The target is an NADPH-dependent FMN reductase-like domain-containing protein from Paenibacillaceae. Its site is mostly helical, formed by the C-terminal helix, part of a helix near the N-terminus and an adjoining loop.

Target sequence: MNIVIIAGSNRKGATSTRLAEYVEGLIKEQHANVKLFDLYRSPVPFYSTDQPYSDHAALKELKQAVLNADGIILATPEYHGSISGVLKNALDHLSQEHFGNKPVLSMSSSGGAVGVSSLQQLQAIVRNLHGINMPEWISIGGEQRNWFEPGGSGVGHDMEVRIRRALGAFLEFTQRLAVKV

The binder is a 124-residue nanobody, numbered sequentially rather than by an antibody scheme.

Starting sequence: QVQLQESGGGLVQAGGSLRLSCTTSGFTSKFSVLSWFRQAPGEEREFVGEILTLGGATRYADSVKGRFTISRDNAKNTFYLQMNSLKTEDTAVYYCARESLLELMLGRGDDPPWGQGTQVTVSS

Computed backbone of the complex, before any changes:
């Protein structure tokens, strides 16, 4: 079972990226194959219908990682009530070929109490890409962000349970859809 | 055919300890919640605690926190309820359950198969 995580921030040390890394660690404990694609470390070109991108190494790696994935995890900060521009740009390079019939788990971080607006917009984008939105998502906001900062107290017990429940359901669904006939 | 078998119940004096076992078979899901419930005479079945197969995170009802511990043995498809510092209020039939996290999330009205349970009686 192959999982790809797209960390949708171009800011060093972003909370959403640290959340993605935390989830990556939980998946590795299960001995599942996981690849974290960090848009800060591997930015992709601005999407245009007029340009061939066949030689761009980071974009080729992103496309191949999502194509080979059985399940997709998207992490984003909430910017202006929406997903990050870099995540949207990365998704604009992708299509039904990459997302079709794959479970997608959405995650967000927000300065406010909850990042619901960005998560709702991700549902629409994923549906358009023919991905399968998980019914549950992961939202980190307010003081919960401190749990992911350097020197922080770590994830609180209640949040850890919530993350593991949502992730566990995602992994189970992904496993069931990956079963060969 | 999914099956659950509770065992380890009995009579114990207040302040004592008891360990319950639940053996499961026929379940195909990898990512599950393993739970203990109890039902005292004339009461509704109530949640006692759970353990997730994904990393072993636990959660307990307030009435049992610090006294009860859930653990599992994946090699034997068995999980346990260690009950310490027992009180007369803990007297009940104890049931175990195993549910897929996906099915719970989907709210499919899945009613887990209940076993016969195991009686725990705490005398004063």
């Amino acid at each position: 079972m192959n999982i790809v995580i797209i960390a949708g921030s171009n800011r060093k040390g972003a909370t959403s990226t640290r959340l993605a890394e935390y989830v990556e660690g939980l998946i590795k404990e299960q001995h599942a194959n996981v690849k974290l694609f960090d848009l800060y470390r591997s930015p992709v070109p601005f999407y245009s219908t007029d340009q061939p991108y066949s030689d761009h190494a980071a974009l080729k790696e992103l496309k191949q990682a999502v194509l080979n994935a059985d399940g997709i995890i998207l992490a984003t900060p909430e910017y202006h009530g929406s997903i990050s521009g870099v995540l949207k740009n990365a998704l604009d390079h992708l299509s039904q070929e990459h997302f079709g019939n794959k479970p997608v788990l959405s995650m967000s971080s927000s300065g406010g109490a909850v990042g619901v607006s960005s998560l709702q917009q991700l549902q629409a984008i994923v549906r358009n890409l023919h991905g399968i939105n998980m019914p549950e998502w992961i939202s980190i906001g307010g003081e919960q962000r401190n749990w992911f900062e350097p020197g922080g107290s770590g994830v609180g017990h209640d949040m850890e349970v919530r993350i593991r429940r949502a992730l566990g359901a995602f992994l189970e669904f992904t496993q069931r859809l990956a079963v060969k006939v | 055919q999914v099956q659950l078998q509770e065992s380890g119940g009995g009579l114990v004096q207040a302040g004592g300890s008891l360990r319950l076992s639940c053996t499961t078979s026929g379940f195909t899901s990898k990512f599950s919640v393993l739970s203990w419930f109890r039902q005292a005479p004339g009461e509704e079945r109530e949640f006692v605690g759970e353990i997730l197969t994904l990393g072993g995170a636990t959660r307990y009802a307030d009435s049992v926190k610090g006294r009860f511990t859930i653990s599992r043995d994946n090699a034997k498809n068995t999980f346990y309820l260690q009950m310490n510092s027992l009180k007369t209020e803990d007297t009940a039939v104890y049931y175990c359950a195993r549910e897929s996290l996906l099915e719970l999330m989907l709210g499919r009205g899945d009613d887990p198969p209940w076993g016969q349970g195991t009686q725990v009686t705490v005398s004063s």

All structures and effects on binding described here are computed predictions, not measurements.

At the start, the binder's Phe31 in CDR1, Leu52 and Leu54 in CDR2, and Leu101, Leu102 and Met105 in CDR3 rest against the site. Its Glu50 and Glu103 form salt bridges with target Arg165 and Arg176, respectively. Each mutant is made from, and compared with, the best design so far, called the working design.

## Mutant 1: position 52

With leucine 52 changed to phenylalanine, predicted binding stays about the same. The CDR2 leucine lies against target Arg164 and Arg165, and the ring reaches Val161 as well. Elsewhere, binder Ala57 meets target Arg164, while binder Ser100 loses its hydrogen bond to target Arg176. The extra bulk fits without a net benefit, so leucine stays.

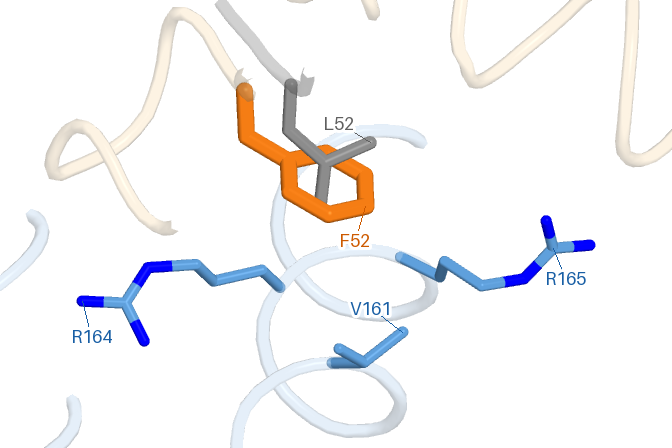
Leucine 52 (gray) to phenylalanine (orange), with target Val161, Arg164 and Arg165 in blue. In every panel, a dashed line is a polar contact in that particular model; the text goes by what most predictions agree on, which may be fewer bonds.

## Mutant 2: position 59

Taken alone, the arginine 59 to alanine mutant may well bind about as tightly as the working design. This CDR2 arginine puts a positive charge near target Arg165, whereas alanine only grazes target His157. Relieving that apparent repulsion seems insufficient by itself, and the change is dropped.

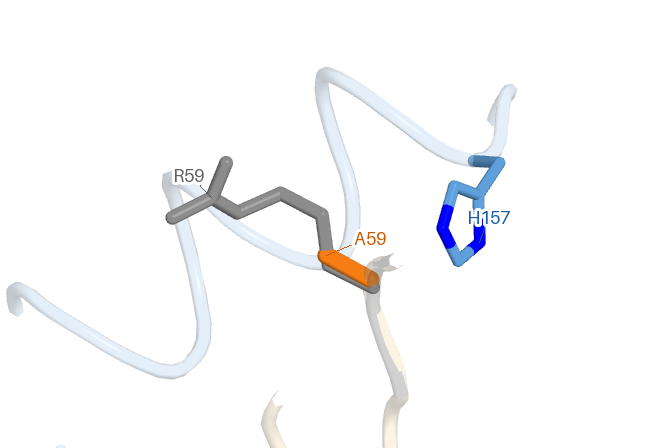
Arginine 59 to alanine, with target His157.

## Mutant 3: position 52

Introduced into the binder, leucine 52 to isoleucine leaves predicted affinity essentially conserved. Both isomers contact target Arg164 and Arg165, suggesting that the exact shape of this hydrophobic side chain matters little. Leucine remains.

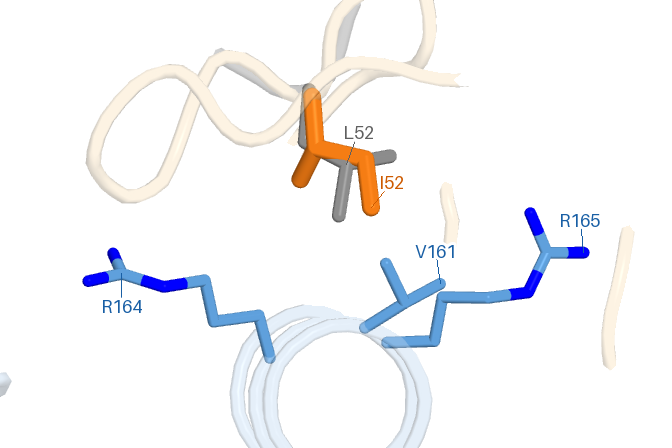
Leucine 52 to isoleucine, with target Val161, Arg164 and Arg165.

## Mutant 4: position 101

For leucine 101 to glycine, we'd expect binding to be far weaker than the working design's. The CDR3 leucine covers target Arg165, Gly168 and Ala169, and the mutant has no reliably predicted binding mode. The small target residues probably leave a hollow that glycine cannot fill, and glycine may also loosen the loop. The change is discarded.

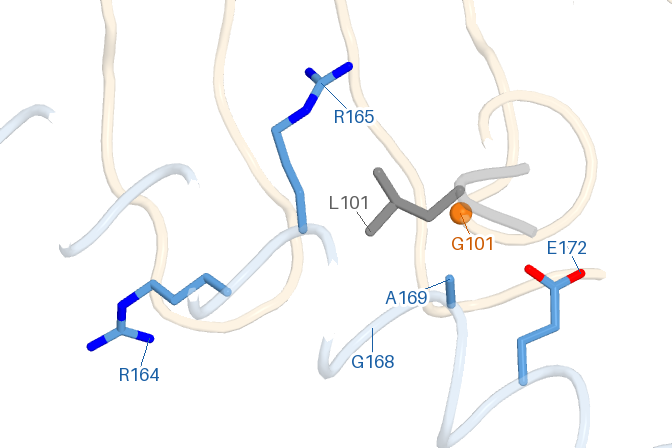
Leucine 101 to glycine, with target Arg164, Arg165, Gly168, Ala169 and Glu172.

## Mutant 5: position 102

Against the working design, leucine 102 to glutamate is predicted to lose heavily on binding. The leucine nestles against target Glu172, Phe173 and Arg176, while the mutant cannot be placed with confidence. Burying a carboxylate beside that glutamate and aromatic ring plausibly costs more than the arginine could repay. Leucine is retained.

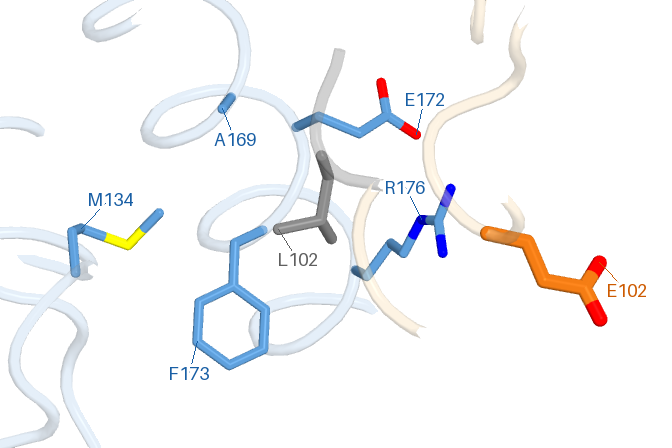
Leucine 102 to glutamate, overlaid on the earlier design's pose, with target Met134, Ala169, Glu172, Phe173 and Arg176.

## Mutant 6: position 100

Serine 100 to threonine appears highly detrimental to predicted binding. The CDR3 serine hydrogen-bonds to target Arg176, and no dependable complex emerges with threonine. The contacts do not explain so large an effect: threonine keeps a hydroxyl, and mutant 1 loses this bond without a net penalty. The added methyl may disturb the loop. Serine stays.

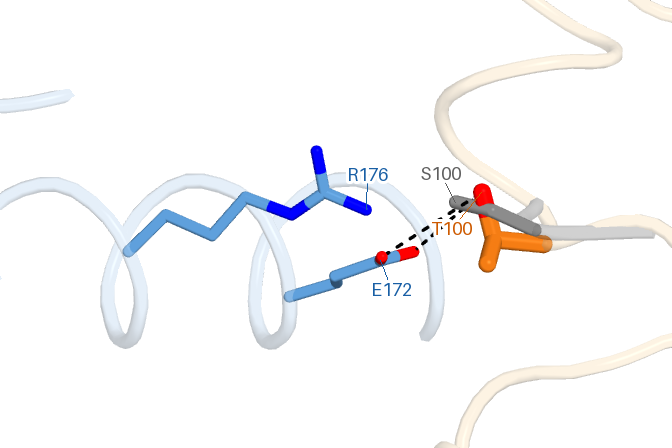
Serine 100 to threonine, with target Glu172 and Arg176.

## Mutant 7: position 105

With methionine 105 changed to alanine, predicted binding improves on the working design. The CDR3 methionine spans target Met134, Pro135, Glu136 and Ala169, and alanine keeps only Glu136. Lost contacts do not explain a gain, but the long, flexible side chain may be costly to fit against the target's loop. Ala105 is carried forward.

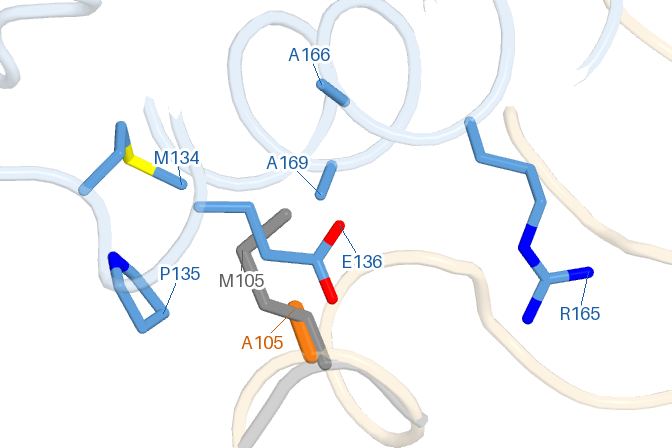
Methionine 105 to alanine, with target Met134, Pro135, Glu136, Arg165, Ala166 and Ala169.

## Mutant 8: positions 30 and 104

The mutant combining lysine 30 to proline with leucine 104 to tyrosine is predicted to bind less tightly than the working design. In CDR1, proline still touches target Glu172, but the backbone hydrogen bonds to it from binder positions 30 and 31 disappear. In CDR3, leucine only skims target Arg165, and tyrosine skims both that residue and Glu136.

Binder Ser29 gains a hydrogen bond to target Glu172, and binder Leu52 and Leu102 reach target Val161 and Ala169, respectively, without making up the difference. Proline's lack of a backbone NH is a plausible cause, though neither change is isolated. Both are dropped.

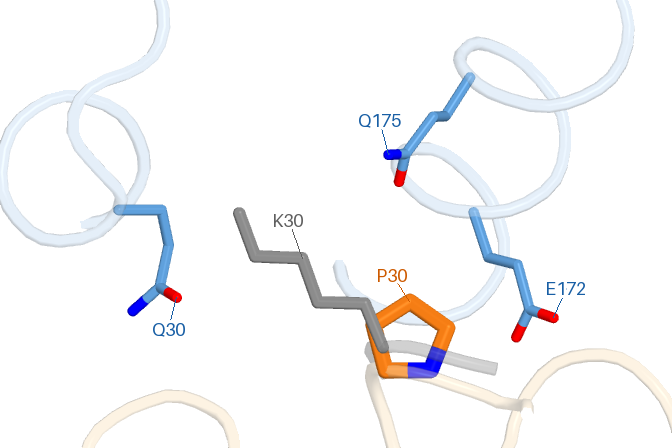
Lysine 30 to proline, with target Gln30, Glu172 and Gln175.

## Mutant 9: position 59

Introduced into the binder, arginine 59 to threonine gives an improved computed affinity. Arginine now only brushes target His157, while threonine lightly touches both His157 and Val161. Since alanine makes no difference in an earlier background, charge removal is probably not the whole explanation. Threonine's shape or hydroxyl may help, though these faint contacts cannot settle it. Thr59 joins the working design.

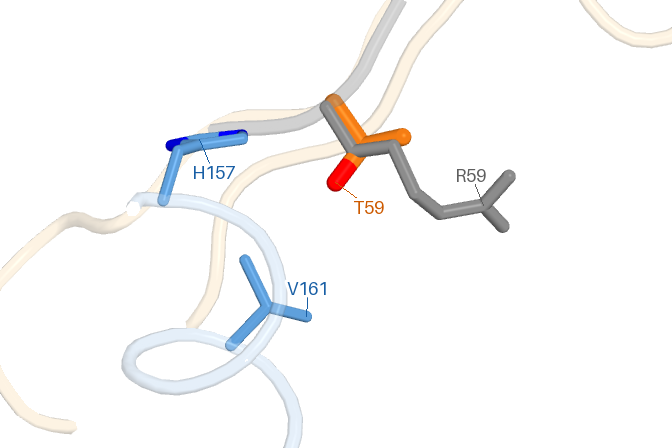
Arginine 59 to threonine, with target His157 and Val161.

## Mutant 10: position 31

For phenylalanine 31 to asparagine, we'd expect weaker binding than the working design's. The CDR1 ring lies across target Gln30, Gly168, Leu171 and Glu172. Asparagine keeps the Gly168 contact and the backbone hydrogen bond to Glu172, and adds another bond to that glutamate. This seems a poor exchange for a nonpolar surface bridging both helices, so phenylalanine stays.

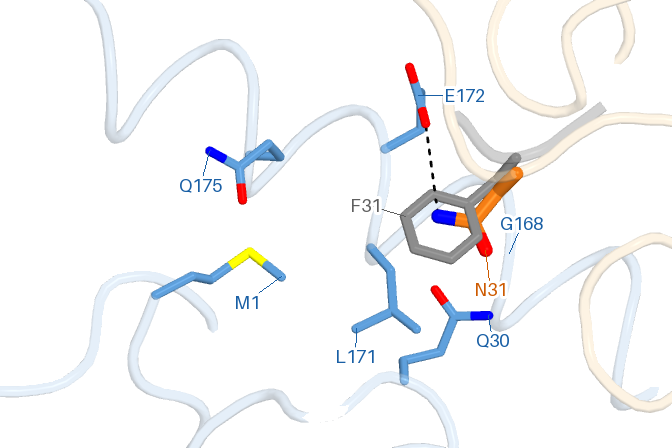
Phenylalanine 31 to asparagine, with target Met1, Gln30, Gly168, Leu171, Glu172 and Gln175.

## Mutant 11: positions 102 and 105

Against the working design, leucine 102 to glutamine plus alanine 105 to aspartate likely loses by a wide margin in predicted binding. Beforehand, the leucine sits against target Glu172, Phe173 and Arg176, and the alanine against target Glu136. Afterwards, the binder's placement is uncertain. Glutamine may weaken hydrophobic packing and aspartate may repel Glu136, but their effects cannot be separated. Neither is kept.

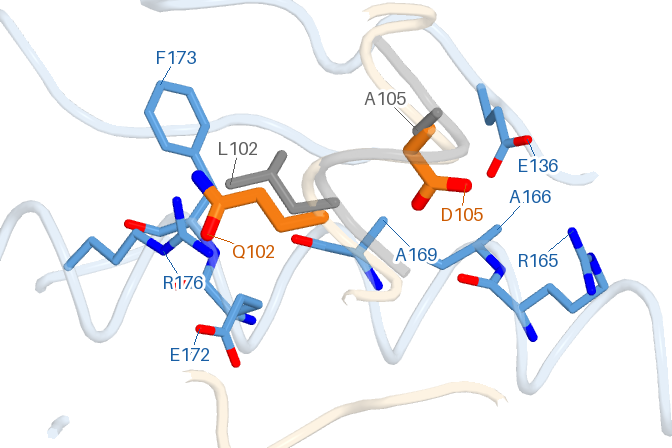
Leucine 102 to glutamine and alanine 105 to aspartate, overlaid on the earlier design's pose, with target residues including Glu136, Glu172, Phe173 and Arg176.

## Mutant 12: positions 54 and 59

Leucine 54 to phenylalanine with threonine 59 to arginine appears roughly neutral for predicted binding. The CDR2 leucine contacts target Gln30, Arg164, Leu167 and Leu171. The ring adds target Leu26 and Gly168, but the backbone hydrogen bond to Arg164 is lost. Arginine gives up threonine's light contacts and finds no stable partner.

Elsewhere, binder Ser29 replaces the Phe31 backbone in bonding to target Glu172, and binder Leu52 leaves target Arg164. Because the arginine reverses an earlier gain, it could be masking a benefit from the ring. The working design is unchanged.

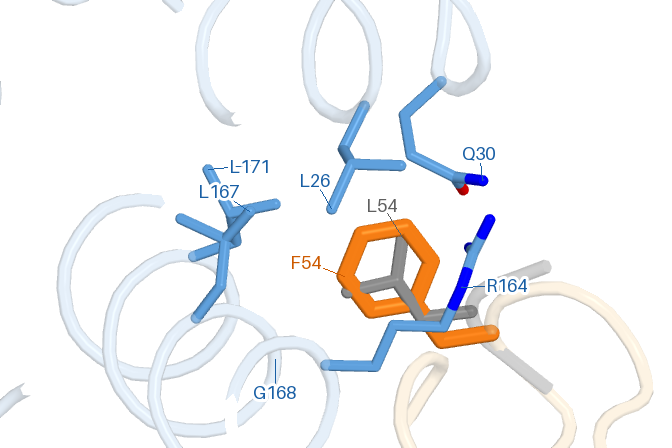
Leucine 54 to phenylalanine, with target Leu26, Gln30, Arg164, Leu167, Gly168 and Leu171.

## Mutant 13: position 102

With leucine 102 changed to aspartate, predicted binding deteriorates sharply. No trustworthy arrangement replaces leucine's fit against target Glu172, Phe173 and Arg176. Together with the glutamate and glutamine mutants, this suggests that the patch needs a nonpolar partner despite its charged rim. Leucine stays.

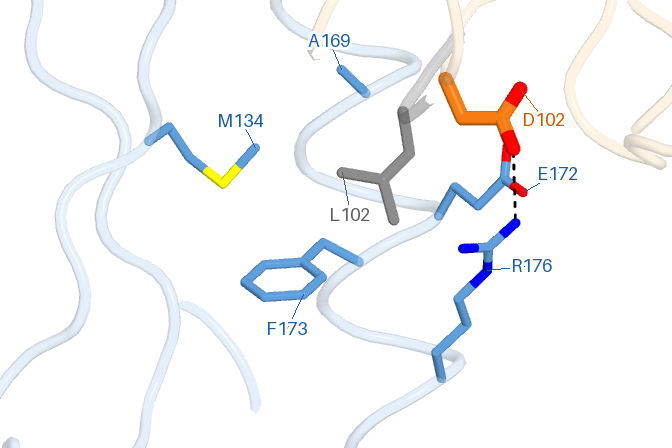
Leucine 102 to aspartate, with target Met134, Ala169, Glu172, Phe173 and Arg176.

## Mutant 14: position 57

Taken alone, the alanine 57 to valine mutant is expected to bind more tightly than the working design. The CDR2 alanine hardly reaches target Val161 and Arg164, whereas valine settles against Glu160 and Arg164, probably along their aliphatic stems. Binder Leu52 also trades target Arg164 for Val161, and binder Thr59 gains a hydrogen bond to target His157. Val57 is carried forward.

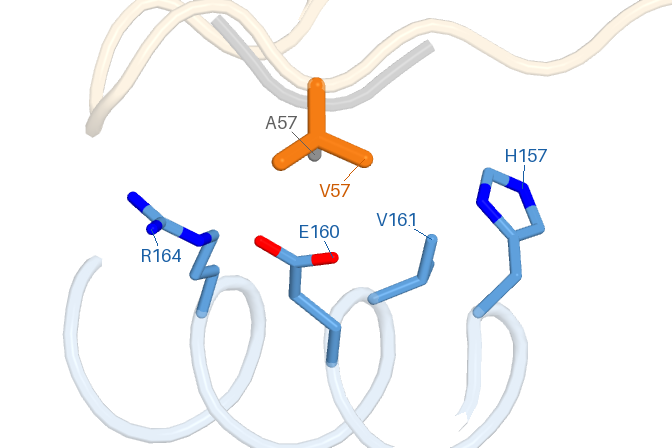
Alanine 57 to valine, with target His157, Glu160, Val161 and Arg164.

## Mutant 15: positions 54 and 101

Introduced together, leucine 54 to phenylalanine and leucine 101 to valine give an improved predicted affinity. The ring retains target Gln30, Arg164 and Leu167 and adds Leu26, Gly168 and Leu171, this time with the backbone hydrogen bond to Arg164 intact. Valine releases target Arg165 but still covers Gly168 and Ala169, and binder Leu102 now reaches that alanine too. Fuller packing between the helices may explain the gain, but neither change can be credited alone. Both are kept.

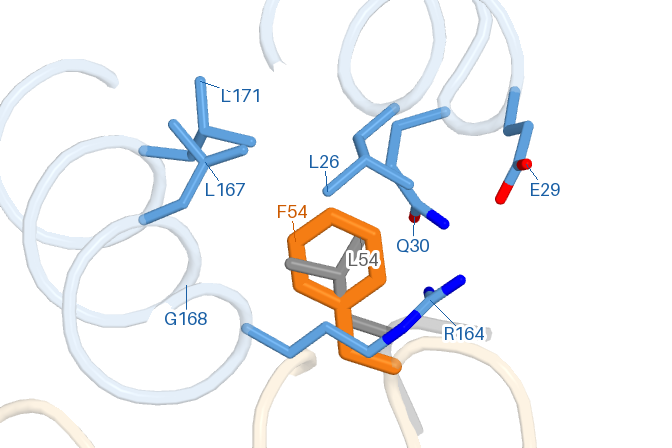
Leucine 54 to phenylalanine, with target Leu26, Glu29, Gln30, Arg164, Leu167, Gly168 and Leu171.

## The resulting design and what the target favors

The best design is mutant 15, which differs from the start by Phe54, Val57, Thr59, Val101 and Ala105. It is predicted to bind far better than the starting nanobody, through a confidently modelled interface.

Final sequence: QVQLQESGGGLVQAGGSLRLSCTTSGFTSKFSVLSWFRQAPGEEREFVGEILTFGGVTTYADSVKGRFTISRDNAKNTFYLQMNSLKTEDTAVYYCARESVLELALGRGDDPPWGQGTQVTVSS

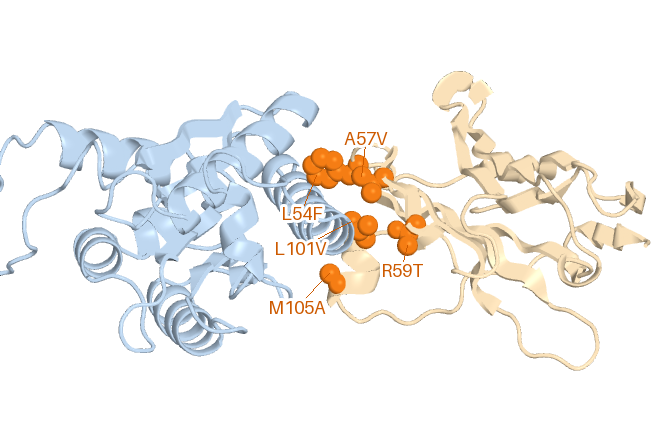
The whole final complex, with the target in pale blue, the binder in pale orange and side chains that differ from the start as orange spheres.

The predictions favor hydrophobic coverage around target Gly168 and Ala169. Binder Phe31 and a large nonpolar residue at 54 bridge the helices, an aliphatic side chain at 101 covers those small target residues, and binder Leu102 meets target Phe173. Binder position 52 accepts leucine, isoleucine or phenylalanine.

Around this core, the predictions prefer compact binder residues: valine at 57, threonine at 59 near target His157, serine at 100 and alanine at 105. Hydrogen bonds from CDR1 to target Glu172 seem worth preserving. They argue most strongly against an acid at 102, glycine at 101 and threonine at 100, and also against trading the ring at 31 for asparagine. Pro30 with Tyr104, and especially Gln102 with Asp105, are disfavored as pairs.